# Fitting a minibinder to a molybdopterin-binding protein

The surface covered by the binder consisted of several β-strands and their flanking loops on a molybdopterin-binding protein from Eggerthellaceae. It presented exposed backbone groups and a mixture of nonpolar, polar and charged side chains.

Target sequence: MLPMQFGTVGKEMVFEGYATDYDRAITAVQFSIDGGVSWTTYETPGATSDKLVHWRFAYTPKAPGEFRLLVRSVNDRGQASPTPDGVSFFVEEEDASAE

Starting binder, 88 residues: PLYISNIFFPGLGIDEELRRVIDEMVDEYEELRRRYGRRARELVRELFEEYADYLRENYPEVEVEFEEDEDEDGDYESERLYVRRRPQ

The two are predicted to dock like this:
Amino acid sequence: MLPMQFGTVGKEMVFEGYATDYDRAITAVQFSIDGGVSWTTYETPGATSDKLVHWRFAYTPKAPGEFRLLVRSVNDRGQASPTPDGVSFFVEEEDASAE
Amino acid sequence: PLYISNIFFPGLGIDEELRRVIDEMVDEYEELRRRYGRRARELVRELFEEYADYLRENYPEVEVEFEEDEDEDGDYESERLYVRRRPQ
């Protein structure tokens, strides 16, 4: 489990890393910010099993609160990694002094 | 069973020196795979462990973990190397 990150409503956050399925090529990397209910898919055409796939996800929060980014890979058999990795982040409003 | 290995380093994109170290590891990984194909698995594990040790020794602000996981059903095994900034 990765440590919690902090963000601000309206300010872009960037996450990145690498993925591989060692024996099989990665064909997509998928991201979720709603606990795995919906997924955004980024295809990785041309990826091969012998290279690490660099992924990057940019997100601009629309509301304050606590969120979790889930990341998983999809291999060339259409199988998604069964245990998505994740990072929690907390988002604050721009005007924290209003409290 | 399928093997899924992931490397995650959120927050590293702003540290040019650390990114260069990770780029070197990635280059070495790809060379091992090119040279030995599927038989590189143990060499890749050793590479990740060597880089984990190097990062721990030279970058105290960075937390490095190497994990091996198996899902609850036993269908998948994964190896994960995490490199991330330590929380304050």

In the starting model, the binder's first strand paired with the target's backbone at Tyr18. Its helices faced target Tyr22 and the loop from Ser49 to Leu52, while its third strand met the target's N-terminus and the stretch from Pro82 to Asp85. All structures and binding outcomes described here were computed, and none was measured. Each set of binder mutations was made on the best design so far and compared with it.

## 1. I7W/F9S/E30K

The I7W/F9S/E30K variant was predicted to have lower affinity than the starting design. Binder Ile7 had paired with target Tyr18, Phe9 had covered target Glu16 through Tyr18, and Glu30 had rested against target Lys51. The variant could not be placed reliably on the target, so its contacts offered no explanation. The starting design was retained.

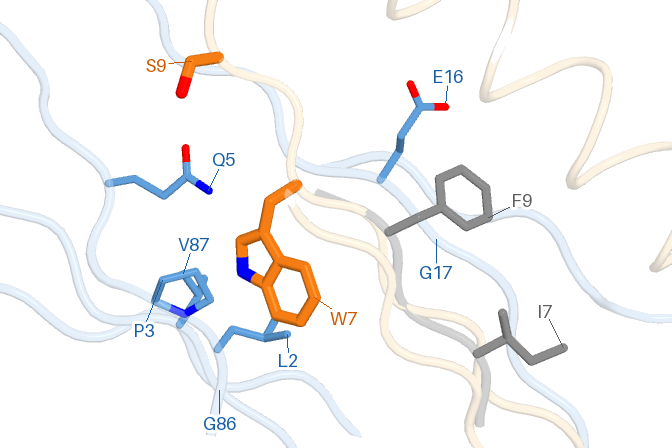
I7W and F9S are shown on the earlier design's pose near target Gln5, Glu16 and Gly17, with old side chains gray, new ones orange and target residues blue. Throughout, dashed lines are the polar contacts of just the one model drawn; the description keeps to bonds found in a majority of the models.

## 2. I4L/R19H/E30F/R84L

With I4L/R19H/E30F/R84L, the modeled binder appeared to bind about as tightly as before. Binder Leu84 kept the arginine's contacts with target Leu2 and Pro3 and added Gln5 and Val87. However, His19 lost the salt bridge to target Glu16, and Leu4 no longer lay against target Ser81. Gains and losses may have canceled, and the mutations were not kept.

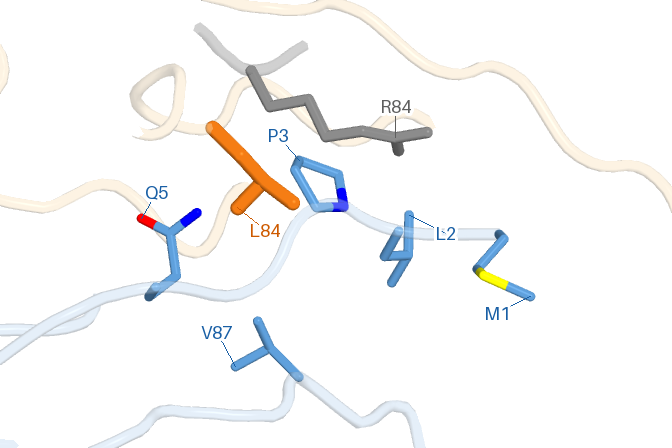
R84L is shown with target Leu2, Pro3, Gln5 and Val87.

## 3. P10S/Y29F/R80Q/R84Q

With P10S/Y29F/R80Q/R84Q, the binder was expected to hold the target about as firmly. Binder Ser10 and Gln84 each hydrogen-bonded to target Gln5, and Phe29 reached target Tyr22. Gln80, though, lacked the arginine's hydrogen bond to the backbone of target Thr83, which perhaps offset those additions. The starting design still stood.

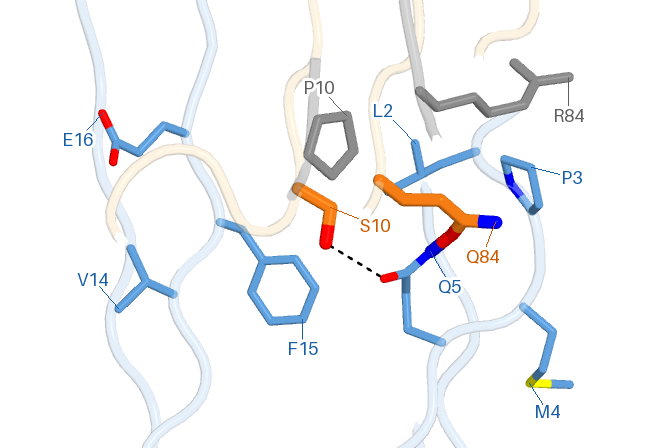
R84Q and P10S appear beside target Pro3, Gln5 and Phe15.

## 4. E30L/R41M

Given E30L/R41M, predicted binding dropped. Binder Leu30 only grazed target Lys51, against which the glutamate had packed, and position 41 lost its backbone hydrogen bond to target Tyr22. Binder Val26 and Tyr29 also lost contact with target Tyr18 and Leu52, respectively, suggesting that the first helix sat less snugly. Both mutations were discarded.

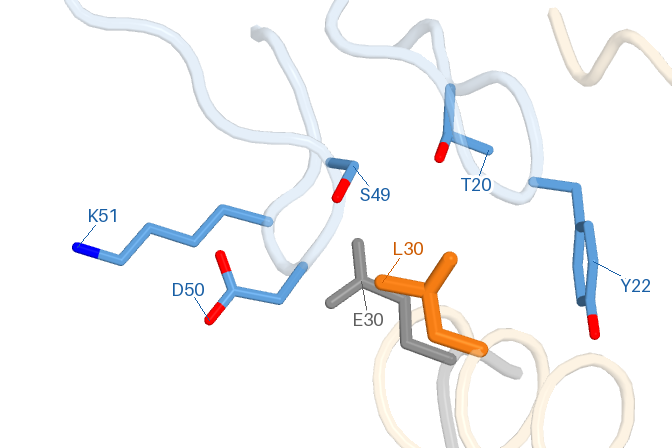
E30L is shown near target Asp50 and Lys51, with the old binder laid onto the new pose.

## 5. P10A

The modeled complex suggested that P10A tightened binding. Proline at this position in the binder's first strand had scarcely reached target Gln5, whereas alanine packed against target Leu2 and Gln5. Nearby, binder Leu12 gained contact with target Met13. Proline restricts backbone geometry and lacks an amide hydrogen, so its removal may have let the strand settle against the target. This became the best design so far.

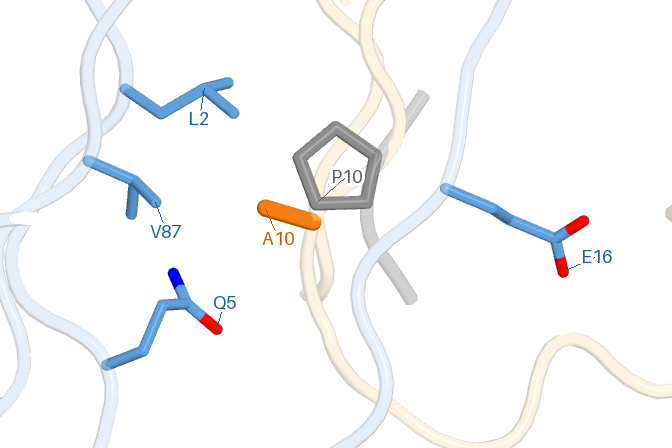
P10A is shown among target Leu2, Gln5, Glu16 and Val87.

## 6. Y29H/A40E/R80Q/Y82F

Y29H/A40E/R80Q/Y82F was computed to be an affinity-reducing change. Binder His29 still touched target Leu52, and Glu40 packed against target Tyr22. Around target Asp85, however, Gln80 replaced a salt bridge with a neutral hydrogen bond, and Phe82 lacked the hydroxyl that had bonded to the carboxylate. Poorer pairing with this aspartate was a plausible cause, though not an isolated one. The set was dropped.

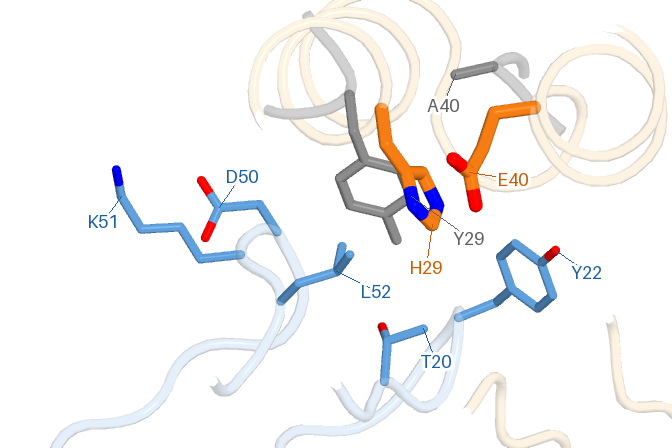
Y29H and A40E appear with target Tyr22 and Leu52.

## 7. L2P/I4Q/I14M/V44A

With L2P/I4Q/I14M/V44A, the binder appeared in the model to bind less tightly. Binder Leu2 and Ile4 had rested on target Pro82 and Ser81, but their replacements only brushed the loop around target Asp21. Met14 and Ala44 made no lasting target contact. Proline may have disturbed the beginning of the binder's first strand. None of these mutations was retained.

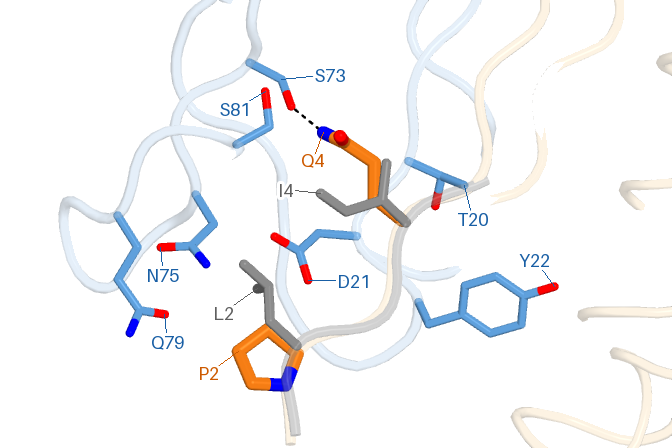
I4Q and L2P are shown near target Asp21, Tyr22, Gln79 and Ser81.

## 8. L2R/S5V

With L2R/S5V, the binder was predicted to hold the target more firmly. Binder Arg2 exchanged packing against target Pro82 for a salt bridge with Asp21. Val5 preserved the backbone hydrogen bond to target Thr20 and added packing against it. Charge pairing and the preference of β-branched valine for strands could both have helped. The two mutations were carried forward with P10A.

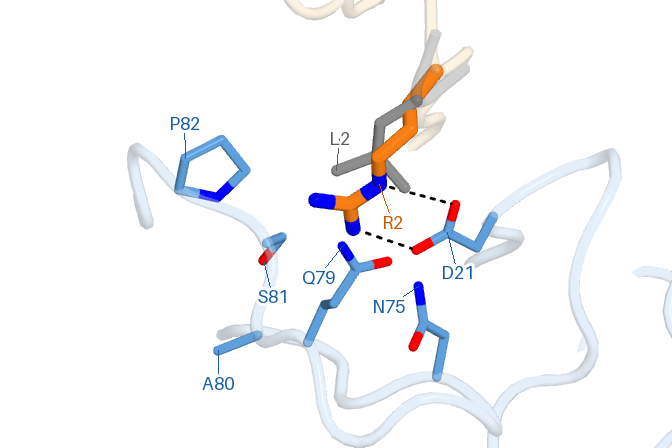
L2R is shown with target Asp21, Gln79 and Pro82.

## 9. R2N/R33E

Given R2N/R33E, computed binding fell sharply. Binder Asn2 lost the salt bridge to target Asp21. Arg33 had donated hydrogen bonds to the backbone of target Tyr22 and Ser49, which a glutamate side chain cannot do. The binder shifted, and its Val5 came unpaired from target Thr20. Making the binder more negative probably suited these aspartate-rich loops poorly, and the pair was rejected.

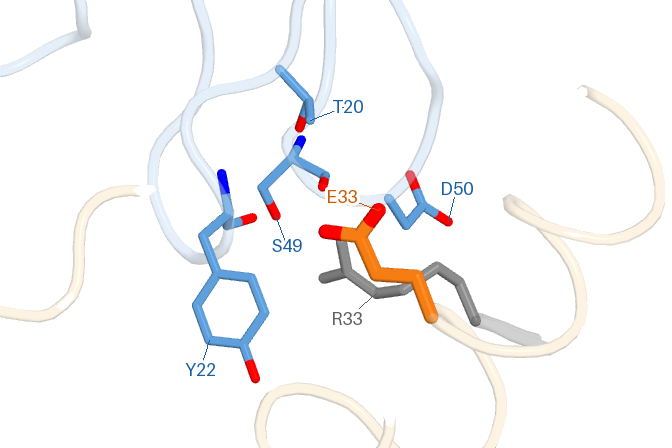
R33E is shown among target Thr20, Tyr22, Ser49 and Asp50.

## 10. I7Q/A40Y

The model suggested that I7Q/A40Y greatly loosened binding. Binder Gln7 still touched target Tyr18, but the backbone hydrogen bond between them disappeared. Tyr40 packed against target Tyr22, while binder Arg33 lost its own packing there. Weakened strand pairing, crowding by the larger ring, or both could have been responsible. Neither mutation was kept.

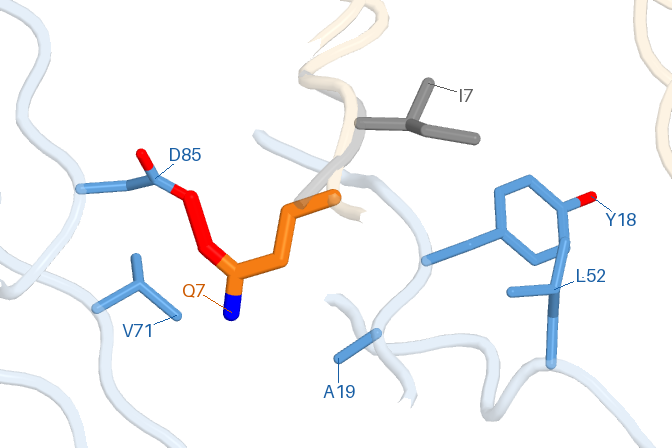
I7Q appears beside target Tyr18, Ala19 and Leu52.

## 11. V5H/F8T/R33W

The V5H/F8T/R33W variant had much lower predicted affinity. Binder Phe8 had covered a hydrophobic patch formed by target Trp55, Val71 and Val87, and the smaller, polar threonine lost both valines. Trp33 kept the hydrogen bond to target Ser49 but not that to Tyr22, while His5 stayed paired with target Thr20. The losses at binder positions 8 and 33 seemed the likelier causes, and the variant was set aside.

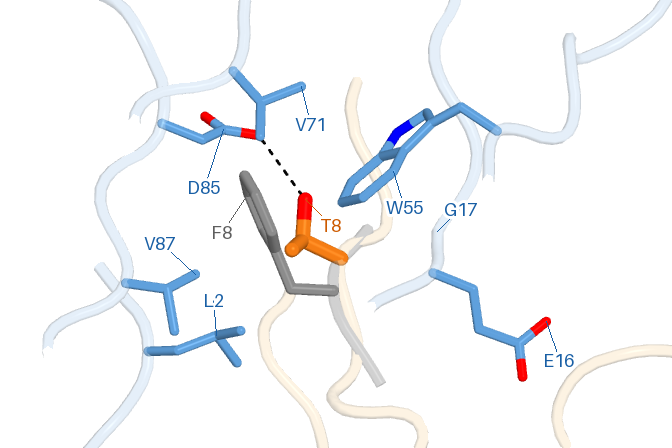
F8T is shown with target Trp55, Val71, Asp85 and Val87.

## 12. F9Y

With F9Y, the modeled binder appeared to bind about as tightly. Tyrosine preserved the backbone pairing with target Glu16 and the packing across Glu16 to Tyr18, and added hydrogen bonds to target Glu16 and His54. These bonds may merely have repaid the cost of taking polar groups away from water. Phe9 was retained.

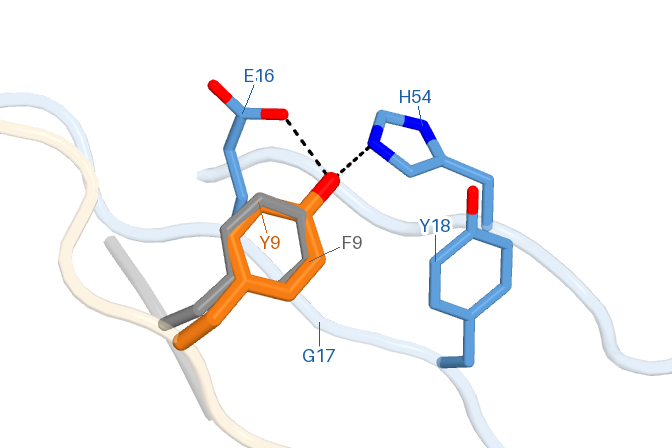
F9Y is shown against target Glu16, Gly17, Tyr18 and His54.

## 13. D23V/R33K/Y82L

With D23V/R33K/Y82L, the binder was expected to hold the target far less firmly. Binder Lys33 kept the hydrogen bonds to target Tyr22 and Ser49 but left Asp50, Leu82 lost contact with target Leu2, and position 23 remained marginal. Binder Arg38 and Arg41 also lost backbone hydrogen bonds to target Tyr22. No single contact clearly explained so large a decline. The set was discarded.

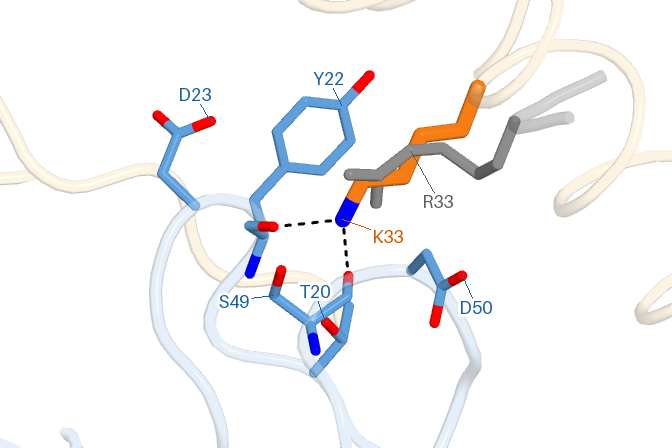
R33K appears with target Tyr22, Asp23, Ser49 and Asp50.

## 14. F8M

Given F8M, predicted binding stayed roughly level. Methionine lost the ring's contact with target Gly86 but still covered Trp55, Val71 and Val87. This suggested that the patch needed a nonpolar side chain of sufficient reach, whether aromatic or not. The best design so far was unchanged.

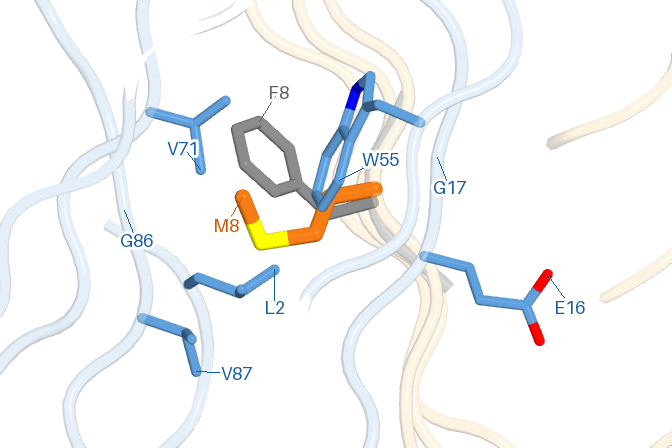
F8M is shown among target Trp55, Val71, Gly86 and Val87.

## 15. I7L/A10S/Y29F/Y76F

The modeled complex suggested that I7L/A10S/Y29F/Y76F loosened binding. Binder Leu7 stayed paired with target Tyr18, and Phe29 gained target Thr20 and Tyr22 while leaving Lys51. Ser10 bonded to target Gln5 but lost the backbone pairing that Ala10 had by then made with target Glu16. Phe76 gave up a hydrogen bond to target Thr83. These losses may have outweighed the new contacts, and the mutations were not adopted.

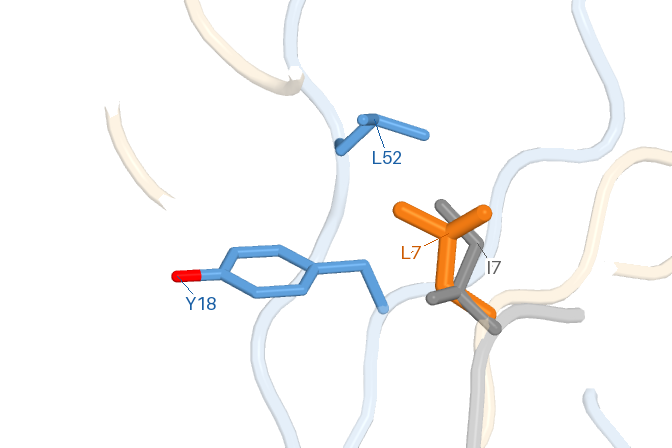
I7L is shown beside target Tyr18 and Leu52.

## 16. F8M/Y29F/R84L

F8M/Y29F/R84L was predicted to enhance affinity. Binder Met8 occupied the hydrophobic patch, and Phe29 lay against target Thr20, Tyr22 and Leu52. Leu84 gave up a hydrogen bond to the backbone of target Met4 but added packing against target Leu2 and Val87.

F8M alone had been neutral, and the other two mutations had appeared only in sets that brought no gain. Together they may have formed a better nonpolar fit, with Met8 and Leu84 both touching target Val87. All three were carried forward.

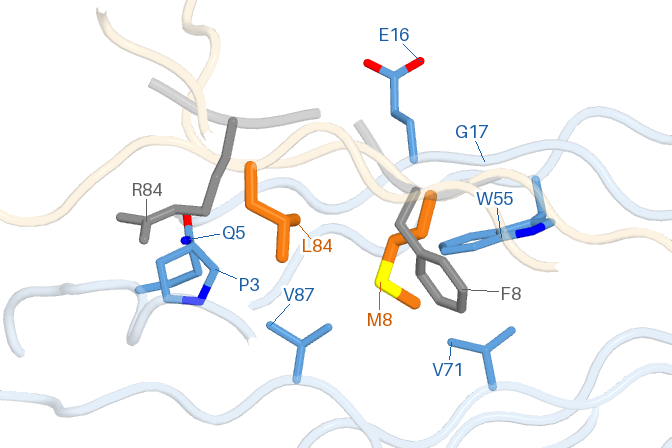
F8M and R84L appear with target Pro3, Trp55, Val71 and Val87.

## 17. Y3L/F29H/S78I/V83I

With Y3L/F29H/S78I/V83I, the binder appeared in the model to bind more tightly. Binder Leu3 added a backbone hydrogen bond with target Tyr22. His29 traded some packing for a hydrogen bond to that same tyrosine and stayed against target Leu52. Ile78 reached target Pro82, which the serine had not, while position 83 still made no steady contact. The individual contributions could not be separated, and all four mutations were kept.

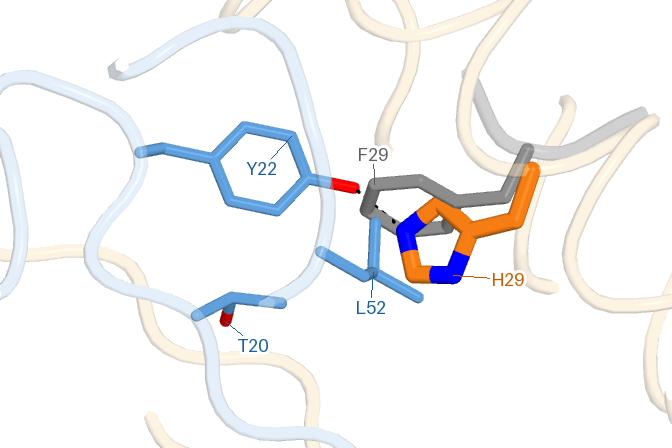
F29H is shown with target Thr20, Tyr22 and Leu52.

## 18. V5L/H29F

With V5L/H29F, the binder was predicted to hold the target about as firmly. Binder Leu5 paired with the backbone of target Thr20 and packed against both Thr20 and Tyr22. Phe29 exchanged the hydrogen bond to target Tyr22 for broader packing. The level result suggested that histidine was not essential here, although Leu5 could have compensated for its loss. Neither mutation was adopted.

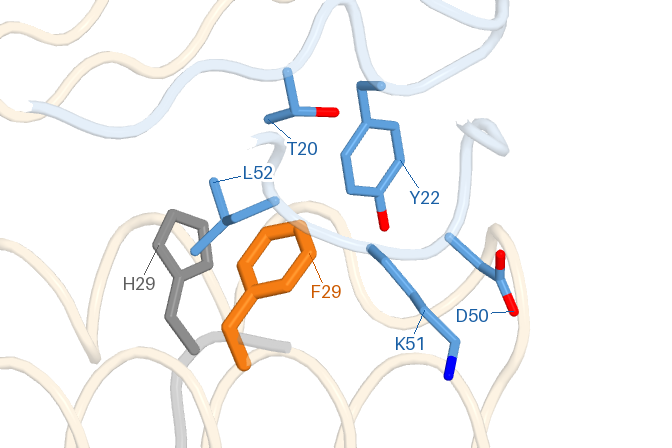
H29F is shown among target Thr20, Tyr22, Lys51 and Leu52.

## The final design and what the predictions favored

Design 17 was the best overall, with a confidently modeled interface and far better predicted binding than the starting design. Its net mutations were L2R/Y3L/S5V/F8M/P10A/Y29H/S78I/V83I/R84L.

Final sequence: PRLIVNIMFAGLGIDEELRRVIDEMVDEHEELRRRYGRRARELVRELFEEYADYLRENYPEVEVEFEEDEDEDGDYEIERLYILRRPQ

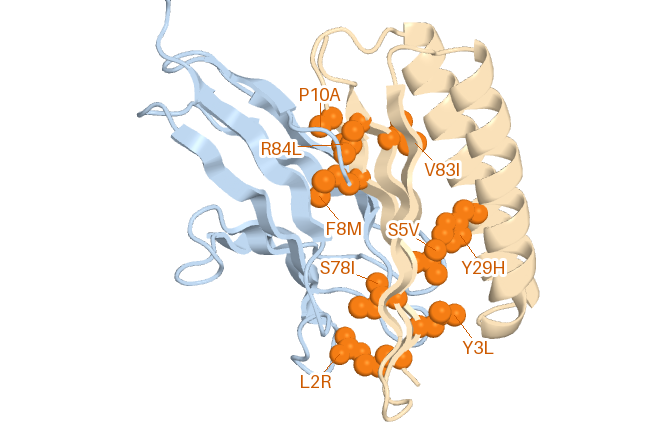
The whole final complex is shown with the target pale blue, the binder pale orange and the side chains that differ from the start as orange spheres.

The predictions favored a binder strand paired along the target from Glu16 to Tyr22, with nonpolar side chains at binder positions 3, 5 and 7 and an aromatic ring at 9. Alanine in place of proline at 10 was the only improvement traced to a single mutation. Phenylalanine or methionine at 8 suited the patch of target Trp55, Val71 and Val87, and binder Leu84 extended this packing toward the target's N-terminus.

Around that core, the favored designs placed arginines by the target's acidic loops: Arg2 at target Asp21, Arg33 at the backbone of target Tyr22 and Ser49, and Arg80 at target Asp85. Histidine or phenylalanine at binder position 29 fitted between target Tyr22 and Leu52, while binder Tyr82 supplied both packing and a hydrogen bond.

The changes to avoid were less certain, because each came with other mutations. The predictions disfavored designs with proline near the start of the first strand, glutamine or tryptophan at 7, small polar residues at 8 or 9, or a substitute for Tyr82. Every design that replaced Arg33, even with lysine, was predicted to bind far more weakly.